Mutating an antibody Fv against catechol 2,3-dioxygenase

The starting design is an antibody Fv that sits across a helix of its target, catechol 2,3-dioxygenase, and reaches onto the neighboring loops. All structures and outcomes here come from computational predictions of the interface, not from measurements.

The target sequence: MAVQLNHTIVHTRDKRRSAQFLVQLLGLAQPTEYGPFLVVHVANDVSLDFVDDPGTIQPQHYAFLVTEKEFDQIFERIKAQGLTYWADPFHRRPGRINTNDGGRGVYWADPDGHNLEIITRPYGG

The starting design: VH: EVQLVQSGPELKKPGASVKVSCKASGYDSTDRLINWVRQAPGQGLEWMGWISTSLDEQTYADDFKGRFVFSLDTSVSTAYLQISSLKAEDTAVYYCERKYDEENWGQGTLVTVSS VL: DIQVTQSPSSLSASVGDRVTITCITSTDTYNNINWYQQKPGKVPKLLISGRNTLAPGVPSRFSGSGSGTDFTLTISSLQPEDVATYYCLQVYNFIRTFGQGTKVEIK

Numbering runs sequentially along each chain, without an antibody numbering scheme. Binder residues are marked VH or VL, and all others belong to the target.

On the helix, VH L33 and VH W50 rest against A80, VH S52 hydrogen-bonds to E76, and VH L55 lies over Q73, E76 and R77. VL F94 touches Q24, R77, A80 and Q81. Beyond the helix, VL S49 and VL G50 hydrogen-bond to T84.

Would a mutant with VH D31S and VL A55M bind less well than the starting design? The aspartate only grazes E76, and the alanine has no steady partner.

No, it is predicted to bind better, and both mutations are kept. VH S31 hydrogen-bonds to K79, while VL M55 and VL P56 settle against P94. Removing an acid near E76 and covering a nonpolar proline could each contribute.

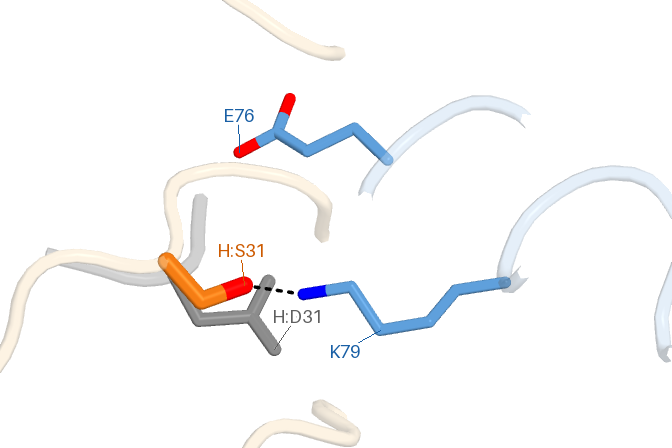
VH D31S near target E76 and K79, with the old side chain gray, the new one orange and target residues blue. The close-ups each come from a single predicted structure, whose polar contacts are dashed; only those that persist from model to model count as bonds in the text.

Would VL G50L with VL N93D be a gain or a loss for binding? The glycine's backbone bonds to T84, and the asparagine brushes Q24 and Q81.

A large predicted loss. The leucine meets T84 and W86, but the backbone bond disappears, as do the contacts of VL N32 and VL V91 with Q81. The aspartate remains peripheral. Added bulk may displace the light chain, though the new charge could also matter.

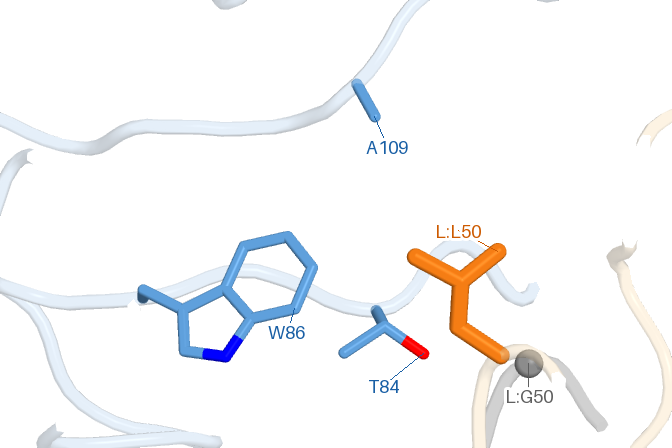
VL G50L with target T84, W86 and A109.

Would one anticipate weaker binding from VH L55Y with VL N32Y? The leucine covers Q73, E76 and R77, and the asparagine bonds to the backbone of Q81.

Yes, far weaker binding is expected than for the best design so far. The mutant cannot be placed reliably on the target, so there are no contacts to interpret. Perhaps one or both rings are too large.

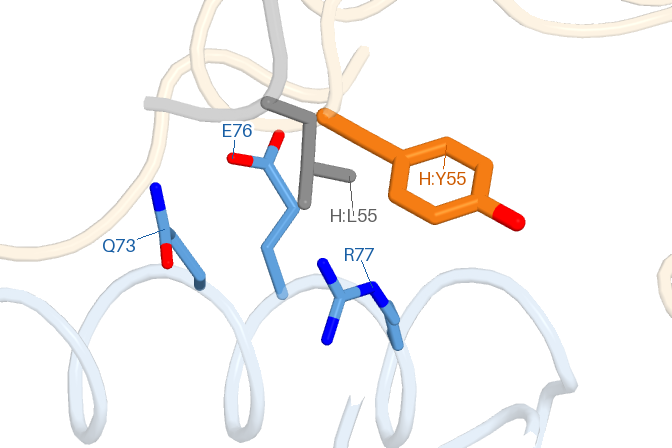
VH L55Y with target Q73, E76 and R77.

Does VH Y100E with VL N32D improve recognition of the target? The tyrosine's backbone bonds to Y85, and the asparagine holds the backbone of Q81.

No, predicted recognition is essentially unchanged, and the pair is set aside. VH E100 keeps the Y85 bond, which needs no particular side chain. VL D32 lets go of Q81, a loss possibly offset by a new contact between VL Y30 and F21.

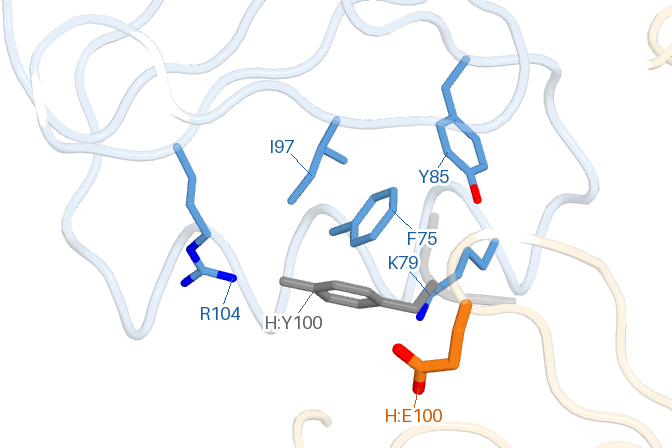
VH Y100E with target F75, K79, Y85, I97 and R104.

Is VH L33Y with VH D101E an improvement over the best design so far? The leucine touches E76 and A80 and makes a backbone bond to E76, while the aspartate scarcely reaches G95 and target R96.

No, it is predicted to be a long step backward. The tyrosine adds contact with K79 and the glutamate's backbone bonds to Y85, but VH S54 leaves E76 and VL F94 loses its bond to Q81. A large ring against the helix may shift the whole fit.

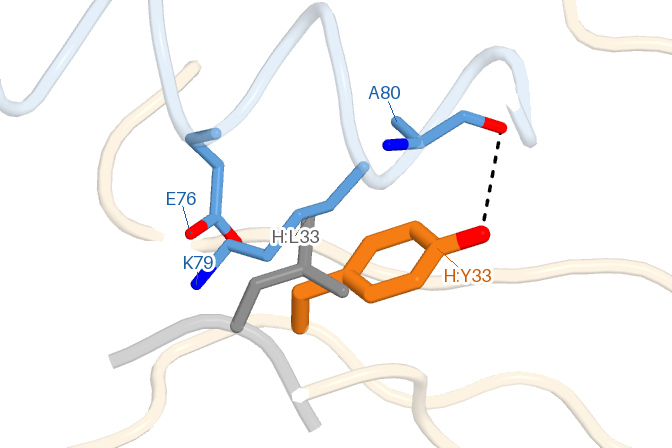
VH L33Y with target E76, K79 and A80.

Does binding get worse or better with VH D101G and VL S49G? The aspartate skims G95 and target R96, and the serine touches and hydrogen-bonds to T84.

Most likely neither, by the prediction, so these are not kept. VL G49 nearly loses T84, while the backbone of VH G101 bonds to Y85 and VL R96 bonds to the backbone of A80. These changes may cancel.

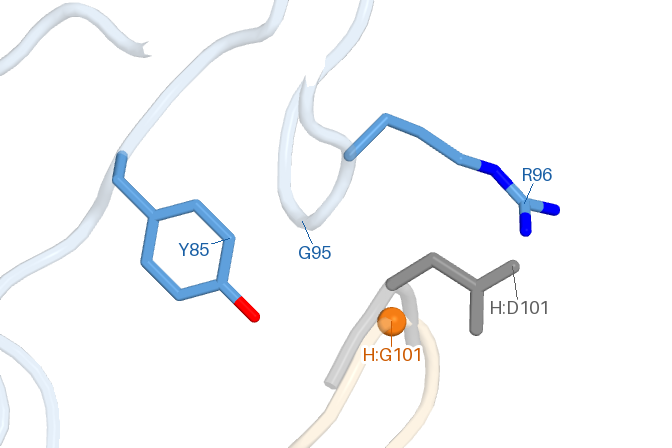
VH D101G with target Y85, G95 and R96.

Would VH D28T with VH S31D bind less well than the best design so far? The aspartate has no lasting target contact, and the serine bonds to K79.

No, it is predicted to bind about as well, and the serine stays. VH T28 finds no partner, and the restored VH D31 merely grazes E76. This suggests that VL A55M mattered more in the first mutant, although it has not been tested alone.

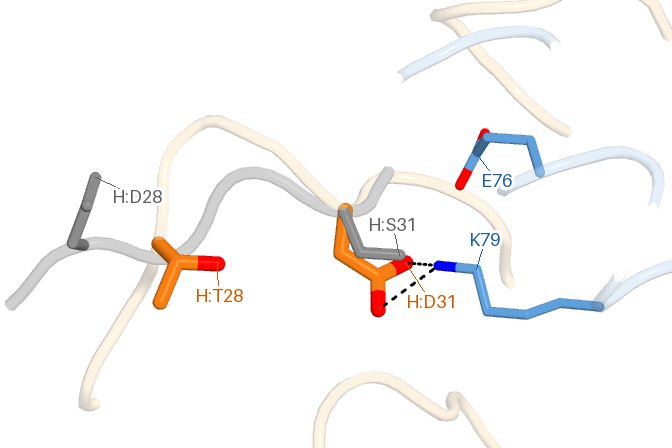
VH S31D and VH D28T with target E76 and K79.

Would VL Y30Q be a gain or a loss? The tyrosine leans on R17.

Neither one, as modelled, and the tyrosine is retained. Glutamine lies against both R17 and P111, so this edge of the interface apparently does not require an aromatic ring.

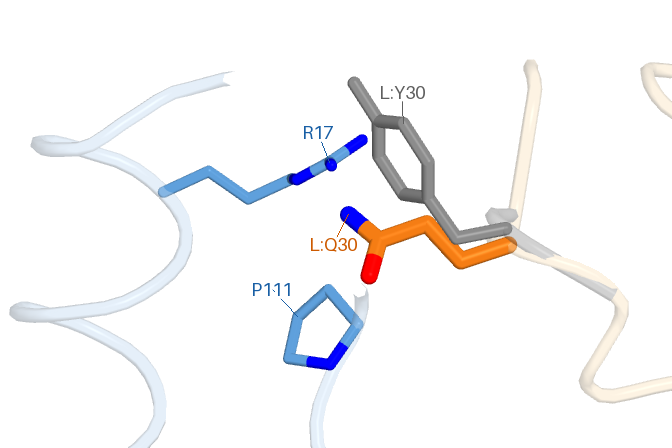
VL Y30Q with target R17 and P111.

Would one anticipate weaker binding from VH S31R with VH D101H? The serine bonds to K79, and the aspartate lies just within reach of G95 and target R96.

Yes, much weaker binding is predicted. The histidine touches target R96 and forms a backbone-to-backbone bond with G95, but the arginine loses K79 and hardly meets E76. A long, positive side chain may be unwelcome near K79, though either mutation could be responsible.

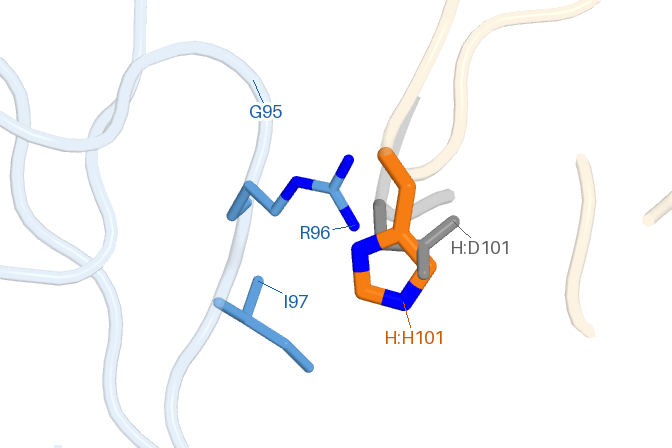
VH D101H with target G95, R96 and I97.

Does VH D101E alone improve recognition? The aspartate makes only glancing contact with G95 and target R96.

Yes, predicted recognition improves, and the mutation is carried forward. Glutamate forms a salt bridge with target R96, probably because its extra methylene brings the charge within range. This also points to VH L33Y as the source of trouble when the two were combined.

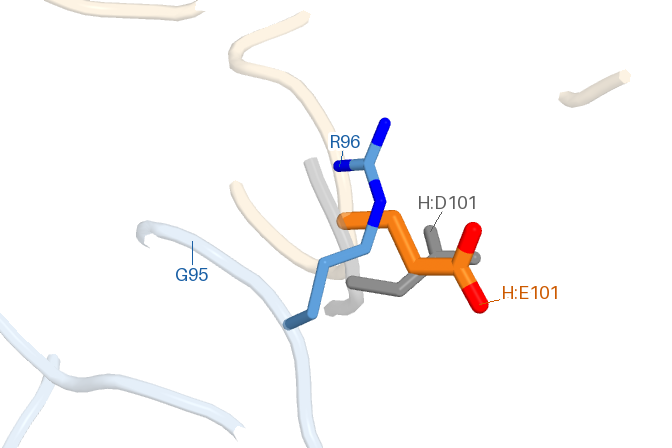
VH D101E with target G95 and R96.

Is VL Y30F with VL N32R an improvement over the best design so far? The tyrosine now touches R17 and P111, and the asparagine bonds to the backbone of Q81.

No, computed binding is far worse. The phenylalanine keeps only R17. The arginine bonds to Q81 and touches L83, but hydrogen bonds from VL N34 to G82 and from VL N93 to Q24 vanish. Since VL position 30 tolerated glutamine, crowding by the arginine is the likelier cause.

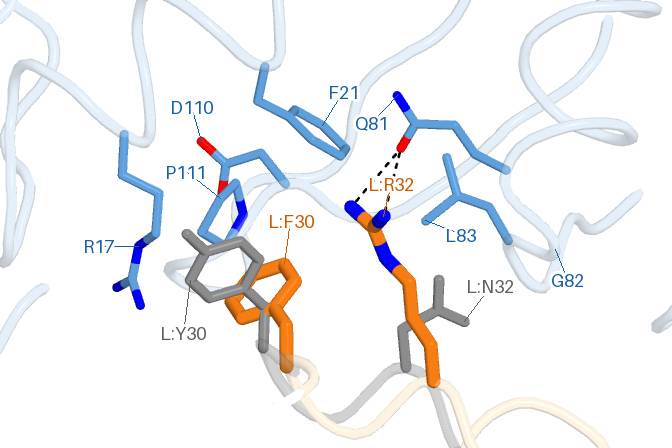
VL N32R and VL Y30F with target R17, Q81, G82, L83 and P111.

Can you tell whether binding gets worse or better with VH E102S and VL F94Q? The glutamate currently has no steady partner. The phenylalanine touches Q24, R77, A80 and Q81, and its backbone bonds to Q81.

Worse, according to the prediction. The glutamine retains only A80, the serine brushes G95, and the VH E101 salt bridge is lost. A flexible amide probably cannot cover the helix as a broad ring does, although the serine may share the blame.

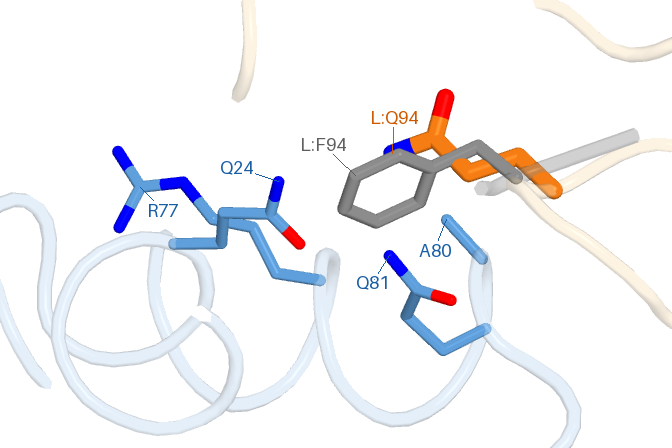
VL F94Q with target Q24, R77, A80 and Q81.

Would VL N31I bind less well than the best design so far? The asparagine makes no consistent contact with the target.

Yes, it is predicted to bind less well. Isoleucine makes no steady contact either, yet neighboring VL N32 loses its bond to Q81, and VH contacts with D72 and F75 fall away. Direct contacts do not explain this, but the branched side chain may reshape the loop.

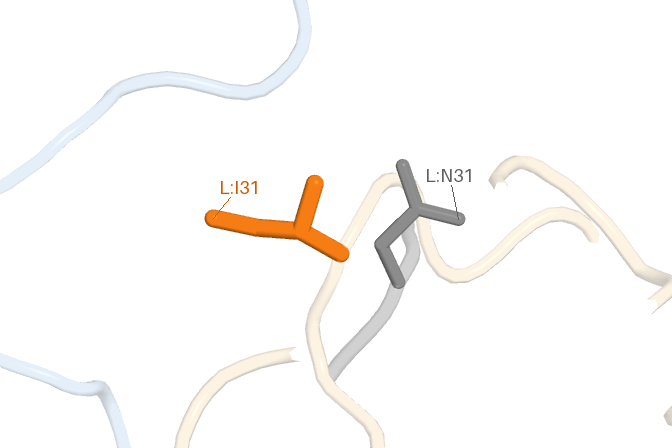
VL N31I, with no target residue near enough to be drawn.

Would VL G50Y be a gain or a loss? The glycine bonds to T84 through its backbone.

A predicted loss. Tyrosine keeps that bond and spreads over T84, W86 and A109, and new polar contacts appear elsewhere. However, VH K99 and VH Y100 lose their backbone bonds to K79 and Y85, respectively. As with leucine, bulk here seems to gain local contact at the expense of the wider fit.

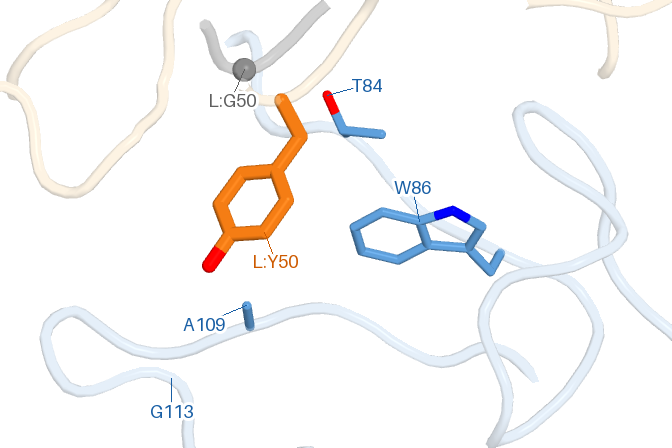
VL G50Y with target T84, W86, A109 and G113.

Would one anticipate weaker binding from VH S54A with VH E101D? The serine rests against D72 and E76, and the glutamate pairs with target R96.

No, comparable binding is predicted, and the best design so far stands. Alanine preserves the serine's contacts, while aspartate gives up the salt bridge. The contacts do not explain why undoing an earlier gain costs so little, though the alanine may compensate.

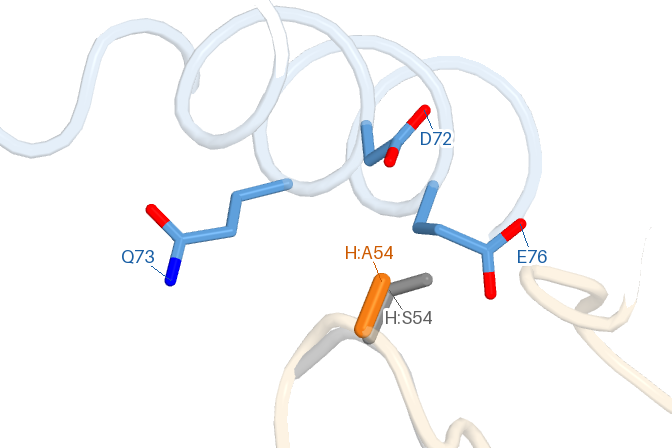
VH S54A with target D72, Q73 and E76.

Does VH R32D improve recognition? The arginine forms a salt bridge with D72 but also sits near the like charge of R104.

No, modelled recognition is about the same, and the arginine stays. Aspartate pairs with K79 and makes a backbone bond to E76, while VH E101 loses its salt bridge. This patch carries both charges, so the reversal probably just trades one partner for another.

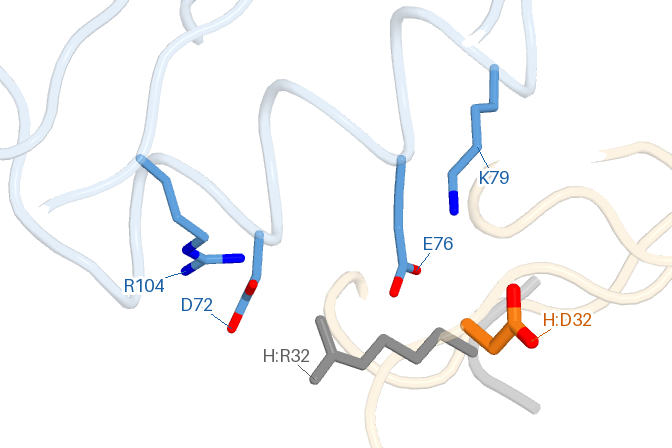
VH R32D with target D72, E76, K79 and R104.

Is VH S54N with VH K99G an improvement over the best design so far? The serine touches D72 and E76, while the lysine lies against Y85 and bonds to K79 through its backbone.

Yes, a predicted improvement, and both are kept. VH N54 hydrogen-bonds to E76 and, through its backbone, to Q73. VH G99 keeps the K79 bond, and VH Y100 adds its own. VH E101 exchanges its salt bridge for hydrogen bonds to Y85 and the backbone of I97, while VH L33 loses its bond to E76. The amide may suit the polar helix face, and glycine may let its loop settle closer, but their contributions cannot be separated.

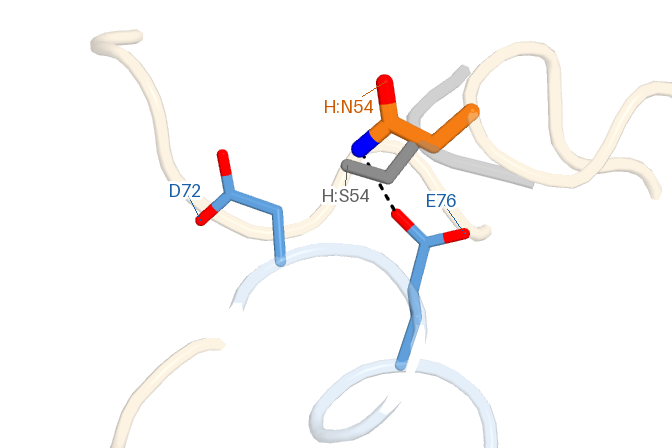
VH S54N with target D72 and E76.

This mutant is the best design overall and is predicted to bind far better than the start, with a confidently modelled interface. It carries VH D31S, VH S54N, VH K99G, VH D101E and VL A55M.

Its sequence: VH: EVQLVQSGPELKKPGASVKVSCKASGYDSTSRLINWVRQAPGQGLEWMGWISTNLDEQTYADDFKGRFVFSLDTSVSTAYLQISSLKAEDTAVYYCERGYEEENWGQGTLVTVSS VL: DIQVTQSPSSLSASVGDRVTITCITSTDTYNNINWYQQKPGKVPKLLISGRNTLMPGVPSRFSGSGSGTDFTLTISSLQPEDVATYYCLQVYNFIRTFGQGTKVEIK

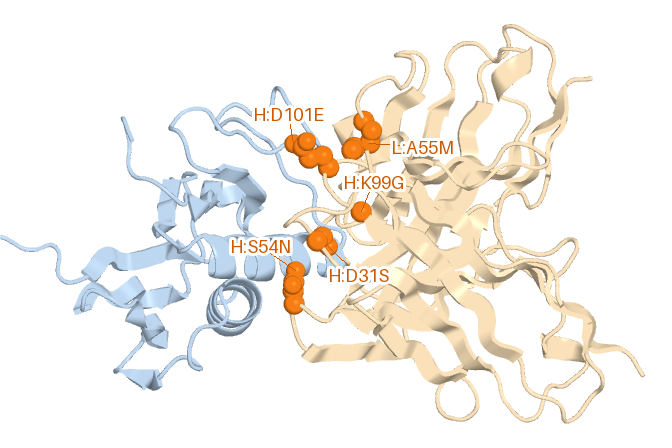
The final complex, with the target pale blue, the binder pale orange and side chains that differ from the start shown as orange spheres.

The predictions favor a binder that covers the target helix from Q73 to Q81 with nonpolar side chains: leucines at VH 33 and VH 55, tryptophan at VH 50 and phenylalanine at VL 94. Compact polar residues surround them, with VH S52 and VH N54 bonding to E76, and VL N32 and VL N34 to the backbone at Q81 and G82.

Toward the target's loops, they favor glycine at VL 50 beside T84, and glutamate at VH 101 near target R96 and I97, although the salt bridge itself appears dispensable. Glycine at VH 99 and methionine at VL 55 each belong to a favorable pair. There is some latitude at VL 30 and VH 32.

The predictions disfavor tyrosine at VH 33, bulk at VL 50 and isoleucine at VL 31. On the less certain evidence of paired mutations, they also argue against large residues at VL 32, tyrosine at VH 55, losing the ring at VL 94, and combining VH R31 with VH H101. A larger side chain often adds contacts of its own while predicted binding falls, so what counts is how well it preserves the fit around it.